Mutations in a minibinder directed at TDP-fucosamine acetyltransferase

A tryptophan, set in a loop with a pair of histidines, is the most distinctive residue of this site on a Bacillota TDP-fucosamine acetyltransferase. Nearby lie another loop and helices bearing tyrosines and glutamates. The binder is a helical protein of 94 residues. All structures and binding changes described here are computed, and none has been measured.

Target sequence: MNIEILSPQRKMAIARAVLEALPDWFGIEEARETYIQETQSETVFANIQGEQVNGFCALKPTSPDTLEIAVIGVQPSLHRHGIGASLIKAASQYAIANHYALLQVKTIESGYYESYDKTNRFYTSMGFKKLEVFPDLWSPHHPCQIYVLPL

Starting binder sequence: SKELRELLAELLEAVENARSLKEIREAINELVRITKKFPGADDSEEGARLLRRVLREIEEKLGMDADDEMDRMSYRELIRYVRRFLKSIIDKFR

The two are predicted to dock like this:
């Protein structure tokens, strides 16, 4: 069941539990701590079964028309069990209810790392469209693929 | 300090030998720990040289272009550079 989490402390605890289980995506500790701390001010949905947190997503507006998935994670043992899809559905329903036209997400372009190749396939399978790749001339060879879901 | 130089020398070797993204991430984590432990030690040119070499090796492994201004930075300026480096990485590895 997807539940909106309202307590800032609970948002951080959920994000920590899930992201710390995902070193292939969130293995830089300073970055992971930043994502956890940012959830305090973001809209958070968690997939919870009994007392177990299976996954979460955190959402933030980037314009009056666009809501961004700032971070999403699913417990590794539960990948490919539809939890990511259910979280995207919850995010989409929330975005529509709050009059956003677009849901967006940014990730490393496919072809560089196996973990992010899986992430790219996940977004494509959910109906996200590739908007544009933004290479950063002053950053790693990790071009930013923007995906957009028209709502 | 001697401890700073020893930690940076060990980190440099680890980065030079890193072959995977996991190993590079571990090196970045260690870089952050060292720079938090020694945030204002800007009195050693050897410390600055070692930190610069570590940063360059990490950036090379990540496919980044060298920043010519690093050559002229003091240790304290390099610590500020590390913060900017982390911010750019944070945005990419979401």

In the starting model, the binder's second helix runs along target residues 23 to 30, while its fifth helix and terminal Arg94 lie against target Tyr35 and its surroundings. Binder residues 62 to 64 meet the histidine-bearing loop. Every mutation is made in the binder, and each mutant is compared with the working design, the best sequence up to that point.

F93L, in the fifth helix, is expected to hurt binding. Binder Phe93 sits among target Ile28, Ile108, Tyr116 and His142, and its backbone hydrogen-bonds to Tyr35 and Tyr116. Leucine is also hydrophobic but lacks the broad, flat ring, and may fill this space less well. The mutant has no reliable pose against which to check that idea, and Phe93 stays.

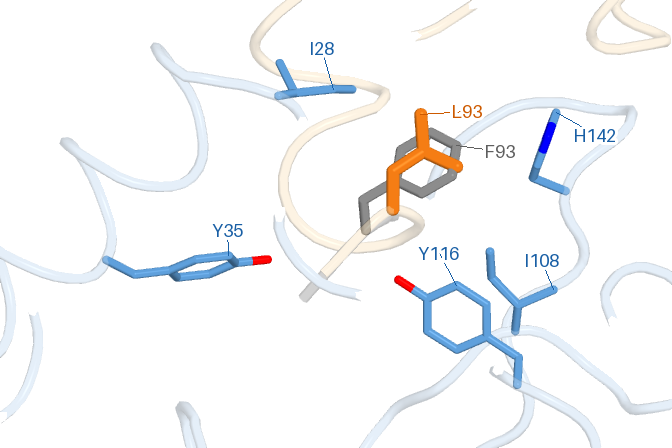
F93L is shown with target Ile28, Tyr35, Ile108, Tyr116 and His142, with the old side chain in gray, the new one in orange and target residues in blue. In every panel, a dashed line is a polar contact in that particular model; only those that persist from model to model count as bonds in the text.

D91E, in the same helix, is predicted to be beneficial. Asp91 has no consistent contact, whereas glutamate, longer by a methylene group, rests against target Trp138. The pose also shifts, bringing binder Arg25 against target Asp24, binder Ile89 against target Ile28 and binder Lys92 against target Ile108. The gain may come from the longer reach, the new pose or both. This mutant becomes the working design.

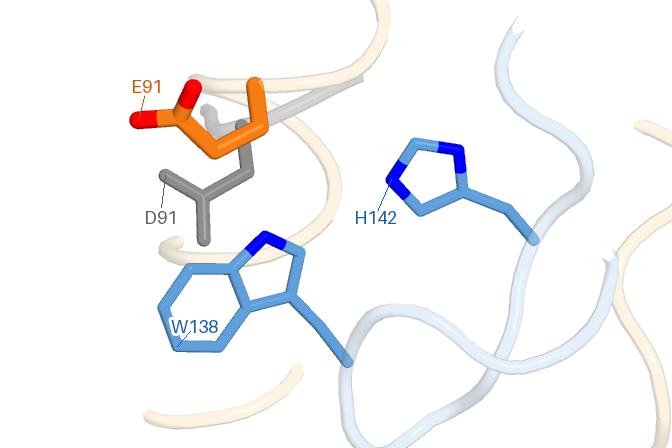
D91E is shown with target Trp138 and His142.

For F85L, also in the fifth helix, the prediction is neutral. Phe85 touches target Pro140, and the smaller leucine finds no lasting partner. Binder Ile89 loses target Ile28, binder Arg94 loses a hydrogen bond to the backbone of target Ala70, and binder Glu91 comes near the like charge of target Glu38. The contacts do not explain why these changes cost so little. The working design keeps Phe85.

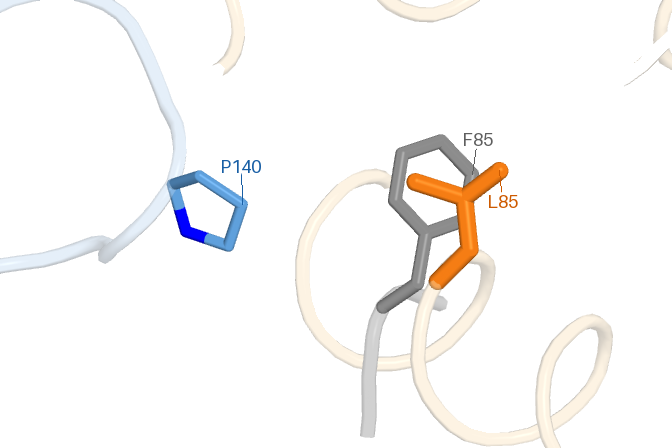
F85L is shown with target Pro140.

K92M is expected to help by a large margin. Lys92, in the fifth helix, lies against target Ile108 and His142; methionine keeps His142 and exchanges Ile108 for Trp138. Binder Leu62 and Phe93 also settle against His142, while the Arg25 contact with target Asp24 and the Arg94 hydrogen bond to target Ala70 disappear. A flexible, uncharged side chain probably suits these rings because it can cover them without taking a charge out of water. Met92 joins Glu91 in the working design.

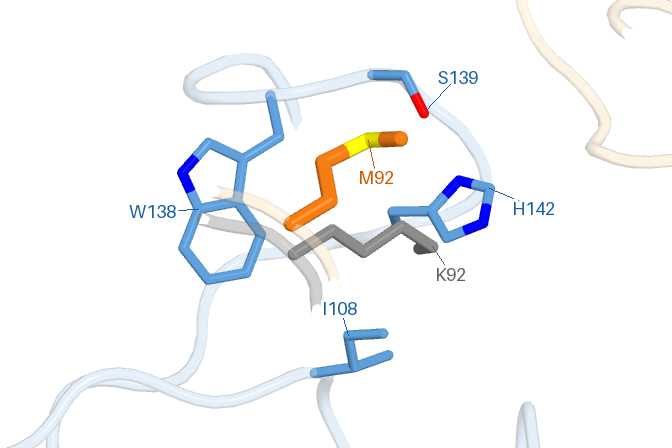
K92M is shown with target Ile108, Trp138, Ser139 and His142.

I28L, in the second helix, is predicted to be deleterious. Both the old and the new side chain touch the target's own Ile28, and binder Arg25 regains its contact with target Asp24. The contacts therefore give no clear reason for the loss, although moving the branch point of the side chain could spoil a close fit. Isoleucine is retained.

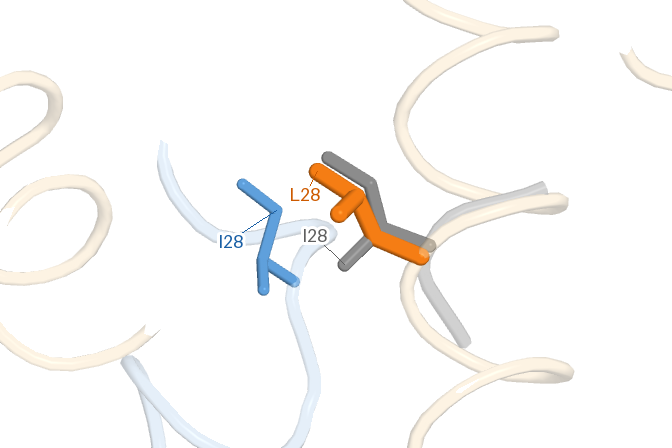
Binder mutation I28L is shown with target Ile28.

With M92R, binding is expected to suffer. Arginine lies against target Ile108 and His142, as lysine did, and gives up Trp138. Binder Leu62 and Phe93 both leave His142, a loss apparently not repaid by new contacts from binder Met64 to target Pro140 and from the Phe93 backbone to target Tyr35. Both positively charged residues thus fare worse than methionine, which suggests a preference for a nonpolar side chain here. Met92 stays.

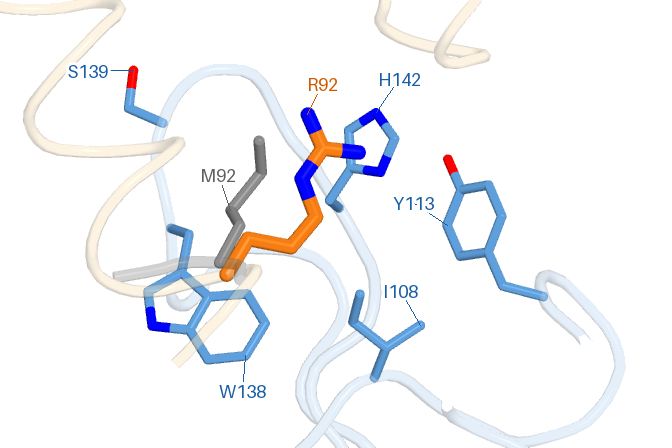
M92R is shown with target Ile108, Tyr113, Trp138, Ser139 and His142.

The second-helix mutation K36P is expected to hurt. Lys36 forms a salt bridge with target Glu30, and proline makes no regular contact, although binder Met64 picks up target Ser139. Proline removes the charge and also lacks the backbone amide hydrogen that a helix uses, so lost pairing and local distortion cannot be separated as causes. The mutation is discarded.

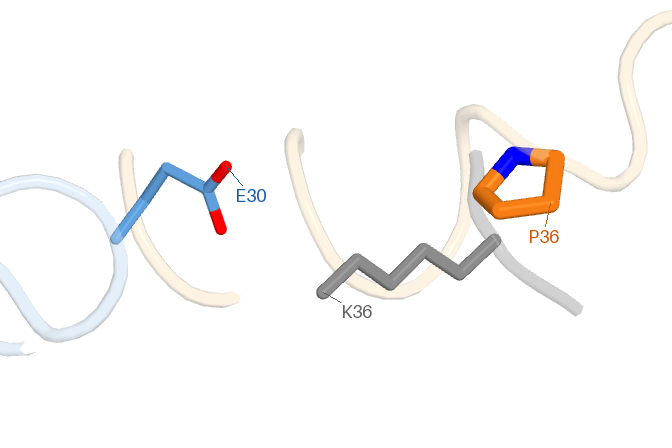
K36P is shown with target Glu30.

F93V is predicted to be strongly deleterious. In the working design, Phe93 is surrounded by target Ile108, Tyr113, Tyr116 and His142, with a backbone hydrogen bond to Tyr116. Valine only grazes target Trp25, Ile28, Ala31, Tyr35 and Tyr116. Binder Arg94 also comes off target Ala70, while the Glu91 backbone gains a hydrogen bond to target Trp138. Valine is probably too short to replace the ring, and its branched shape is poorly suited to a helix. Phe93 remains.

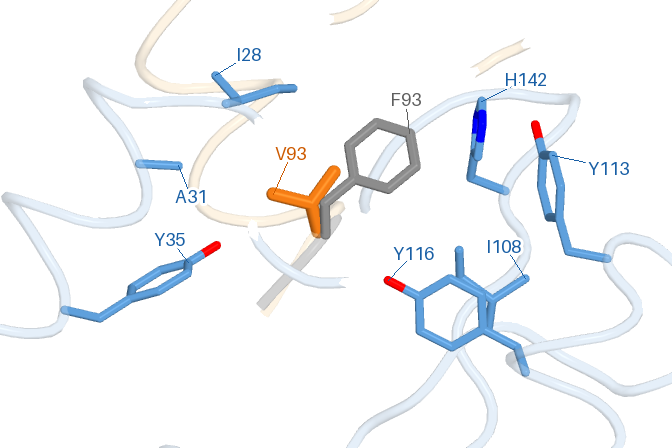
F93V is shown with target Ile28, Ala31, Tyr35, Ile108, Tyr113, Tyr116 and His142.

L62A, in the third helix, is expected to hurt considerably. Leu62 meets target His142 through both a backbone hydrogen bond and its side chain. Alanine keeps only the hydrogen bond, which points to the missing bulk as the cause. Leucine may also support the binder's own fold, something the interface contacts cannot show. It is kept.

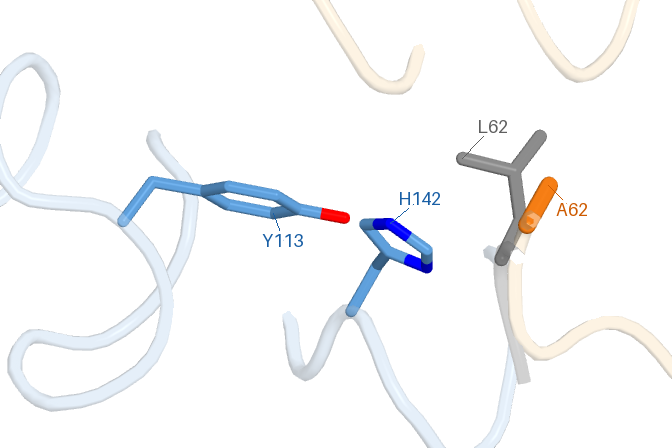
L62A is shown with target Tyr113 and His142.

At the same position, L62Q is predicted to be deleterious, though less severely. Glutamine preserves both the hydrogen bond and the side-chain contact with target His142. Elsewhere, the Phe93 backbone gains a hydrogen bond to target Tyr35, and Arg94 loses target Ala70. Taken with the alanine result, this suggests that length recovers part of what leucine provides, but that a polar amide is a poorer fit than hydrocarbon. The working design is unchanged.

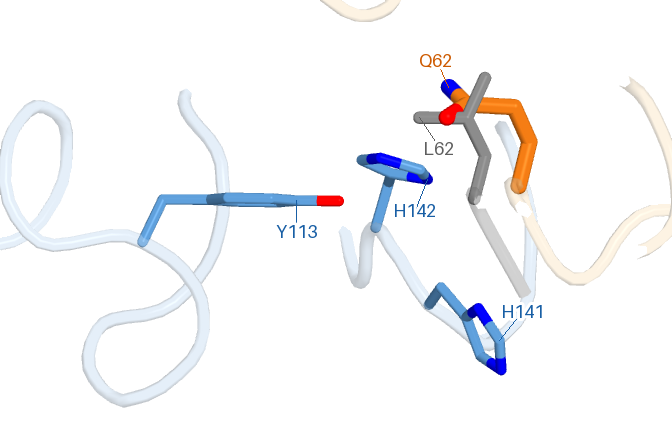
L62Q is shown with target Tyr113, His141 and His142.

A large loss of binding is predicted for R94Y, at the binder's C terminus. Arg94 forms a salt bridge with target Glu38, lies along Tyr35 and Ala70, and hydrogen-bonds to Tyr35 through its backbone. Tyrosine cannot supply the positive charge and is much less flexible. Either difference could matter, but the mutant's placement is too uncertain to assign contacts. Arg94 is retained.

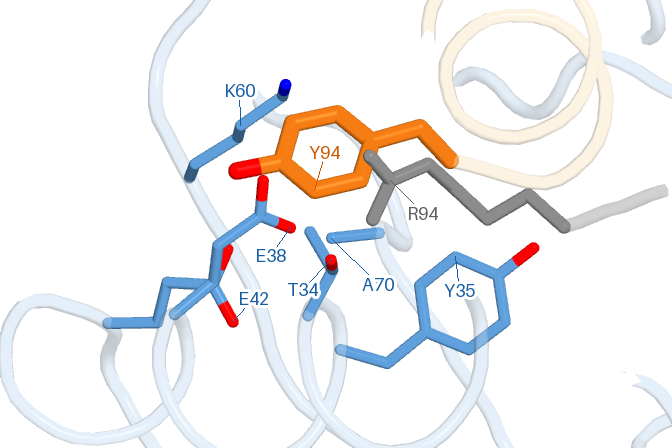
R94Y, laid onto the earlier design's pose, is shown with target Thr34, Tyr35, Glu38, Glu42, Lys60 and Ala70.

F93S is expected to hurt. Serine keeps the backbone hydrogen bond to target Tyr116 but none of the ring's packing, and binder Leu62 and Arg94 slip off target His142 and Ala70, respectively. Leucine, valine and serine all fall short of phenylalanine, consistent with a pocket that favors a large aromatic group. Size alone does not set the order, however, since serine costs less than valine. The mutation is not carried forward.

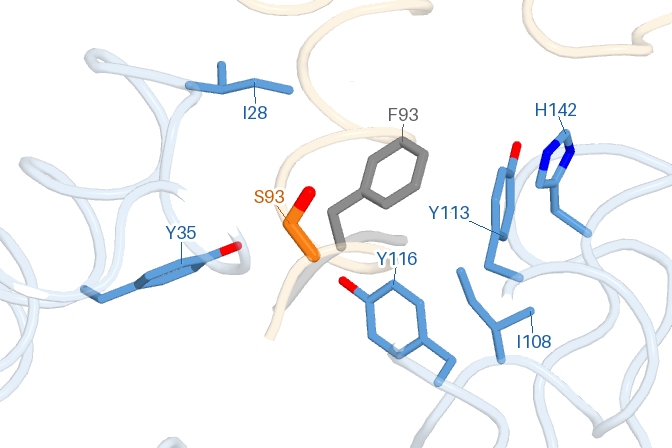
F93S is shown with target Ile28, Tyr35, Ile108, Tyr113, Tyr116 and His142.

K37R, in the second helix, is predicted to make no appreciable difference. Neither lysine nor arginine engages the target consistently, unlike the neighboring Lys36. An exchange that preserves charge away from the interface plausibly has little to alter. Lys37 stays.

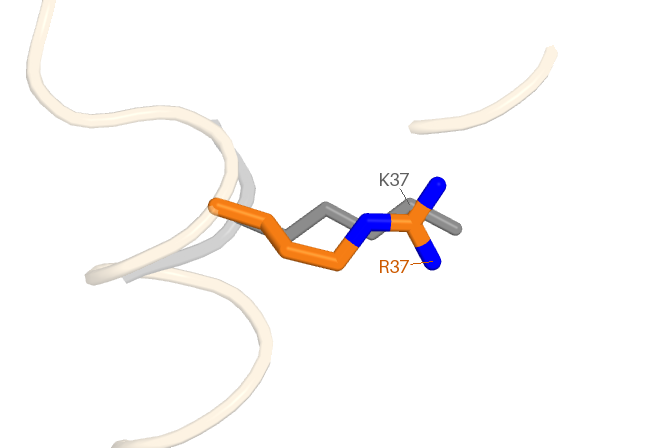
K37R is shown with no target residue close enough to be drawn.

R94F is predicted to be highly deleterious. It removes the arginine that pairs with target Glu38 and rests on Tyr35 and Ala70, and no dependable pose emerges for the mutant. Both aromatic replacements fare badly, with or without a hydroxyl group, so the likely requirement is arginine's charge, its flexible reach or both. The working design keeps Arg94.

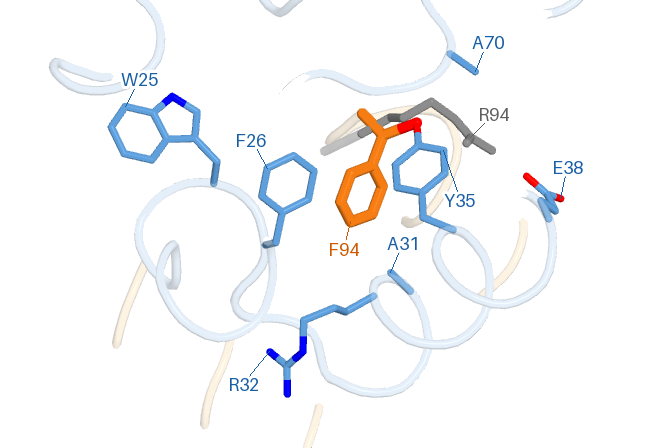
R94F is shown with target Trp25, Phe26, Ala31, Arg32, Tyr35, Glu38 and Ala70.

S88L, in the fifth helix, is expected to help. Ser88 has no persistent contact, while leucine reaches target Trp138, one helical turn from binder Met92. The added hydrocarbon probably covers more of the indole ring, and leucine also favors a helix more than serine does. Binder Met64 gains target Ser139, and binder Leu62 no longer packs against target His142, so that contact is apparently dispensable in this setting. Leu88 enters the working design.

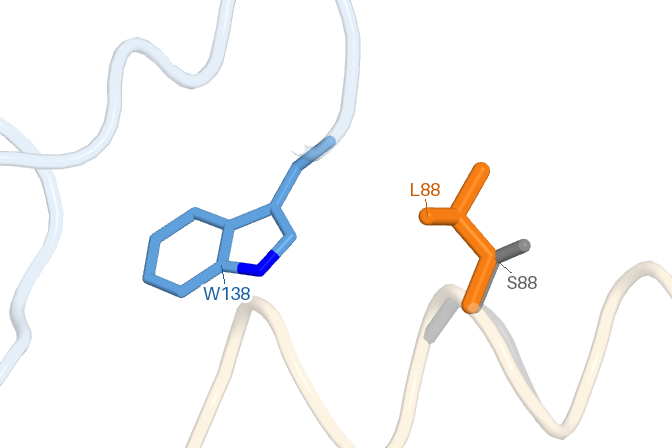
S88L is shown with target Trp138.

A66P is predicted to be neutral. The position lies in a binder loop, where neither alanine nor proline holds a contact with the target. A loop can often accept proline's restricted backbone more readily than a helix can, which may be why it is tolerated. Ala66 is kept.

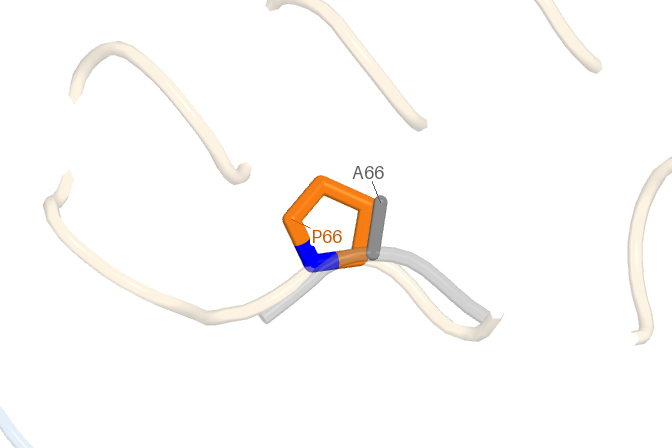
A66P is shown with no target residue close enough to be drawn.

R25K, in the second helix, is expected to leave binding about the same. Arg25 hydrogen-bonds to the backbone of target Pro23 and Asp24 and lies across Trp25, Gly27 and Ile28. Lysine keeps Asp24, Gly27 and Ile28 but loses Pro23 and Trp25. A long, positively charged side chain that can reach the loop backbone seems sufficient. With no predicted gain, Arg25 stays.

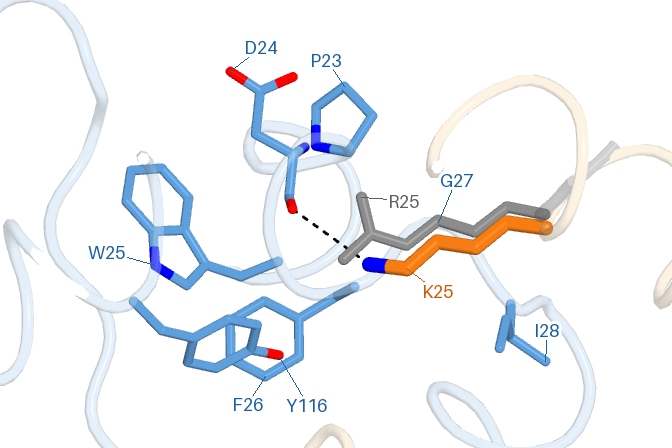
R25K is shown with target Pro23, Asp24, Trp25, Phe26, Gly27, Ile28 and Tyr116.

The best design overall carries S88L, D91E and K92M. It is predicted to bind far better than the starting sequence, and its interface is modelled with confidence.

Final binder sequence: SKELRELLAELLEAVENARSLKEIREAINELVRITKKFPGADDSEEGARLLRRVLREIEEKLGMDADDEMDRMSYRELIRYVRRFLKLIIEMFR

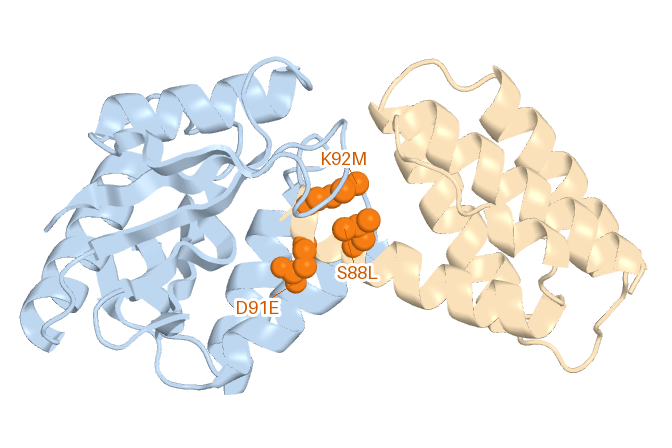
The whole final complex is shown with the target in pale blue, the binder in pale orange and the side chains that differ from the start as orange spheres.

The predictions favor a binder whose C-terminal segment carries much of the interface. Nonpolar side chains, leucine at binder position 88 and methionine at 92, suit target Trp138, with the methionine also covering His142. Position 93 calls for phenylalanine among target Ile28, Ile108, Tyr113, Tyr116 and His142, and position 94 for arginine beside target Tyr35 and Glu38. Glutamate is preferred to aspartate at 91, though the reason is uncertain: in the final model it has left Trp138 and sits near the like charge of Glu38. Leucine is favored at 62, even though its contact with His142 comes and goes.

On the second helix, the predictions favor isoleucine at 28 against target Ile28, lysine at 36 opposite target Glu30, and either arginine or lysine at 25. The substitutions tried at 37, 66 and 85 have little predicted effect. The changes to avoid are a positive charge at 92, a smaller nonaromatic residue at 93, an aromatic ring in place of Arg94, a short or polar residue at 62, leucine at 28 and proline at 36.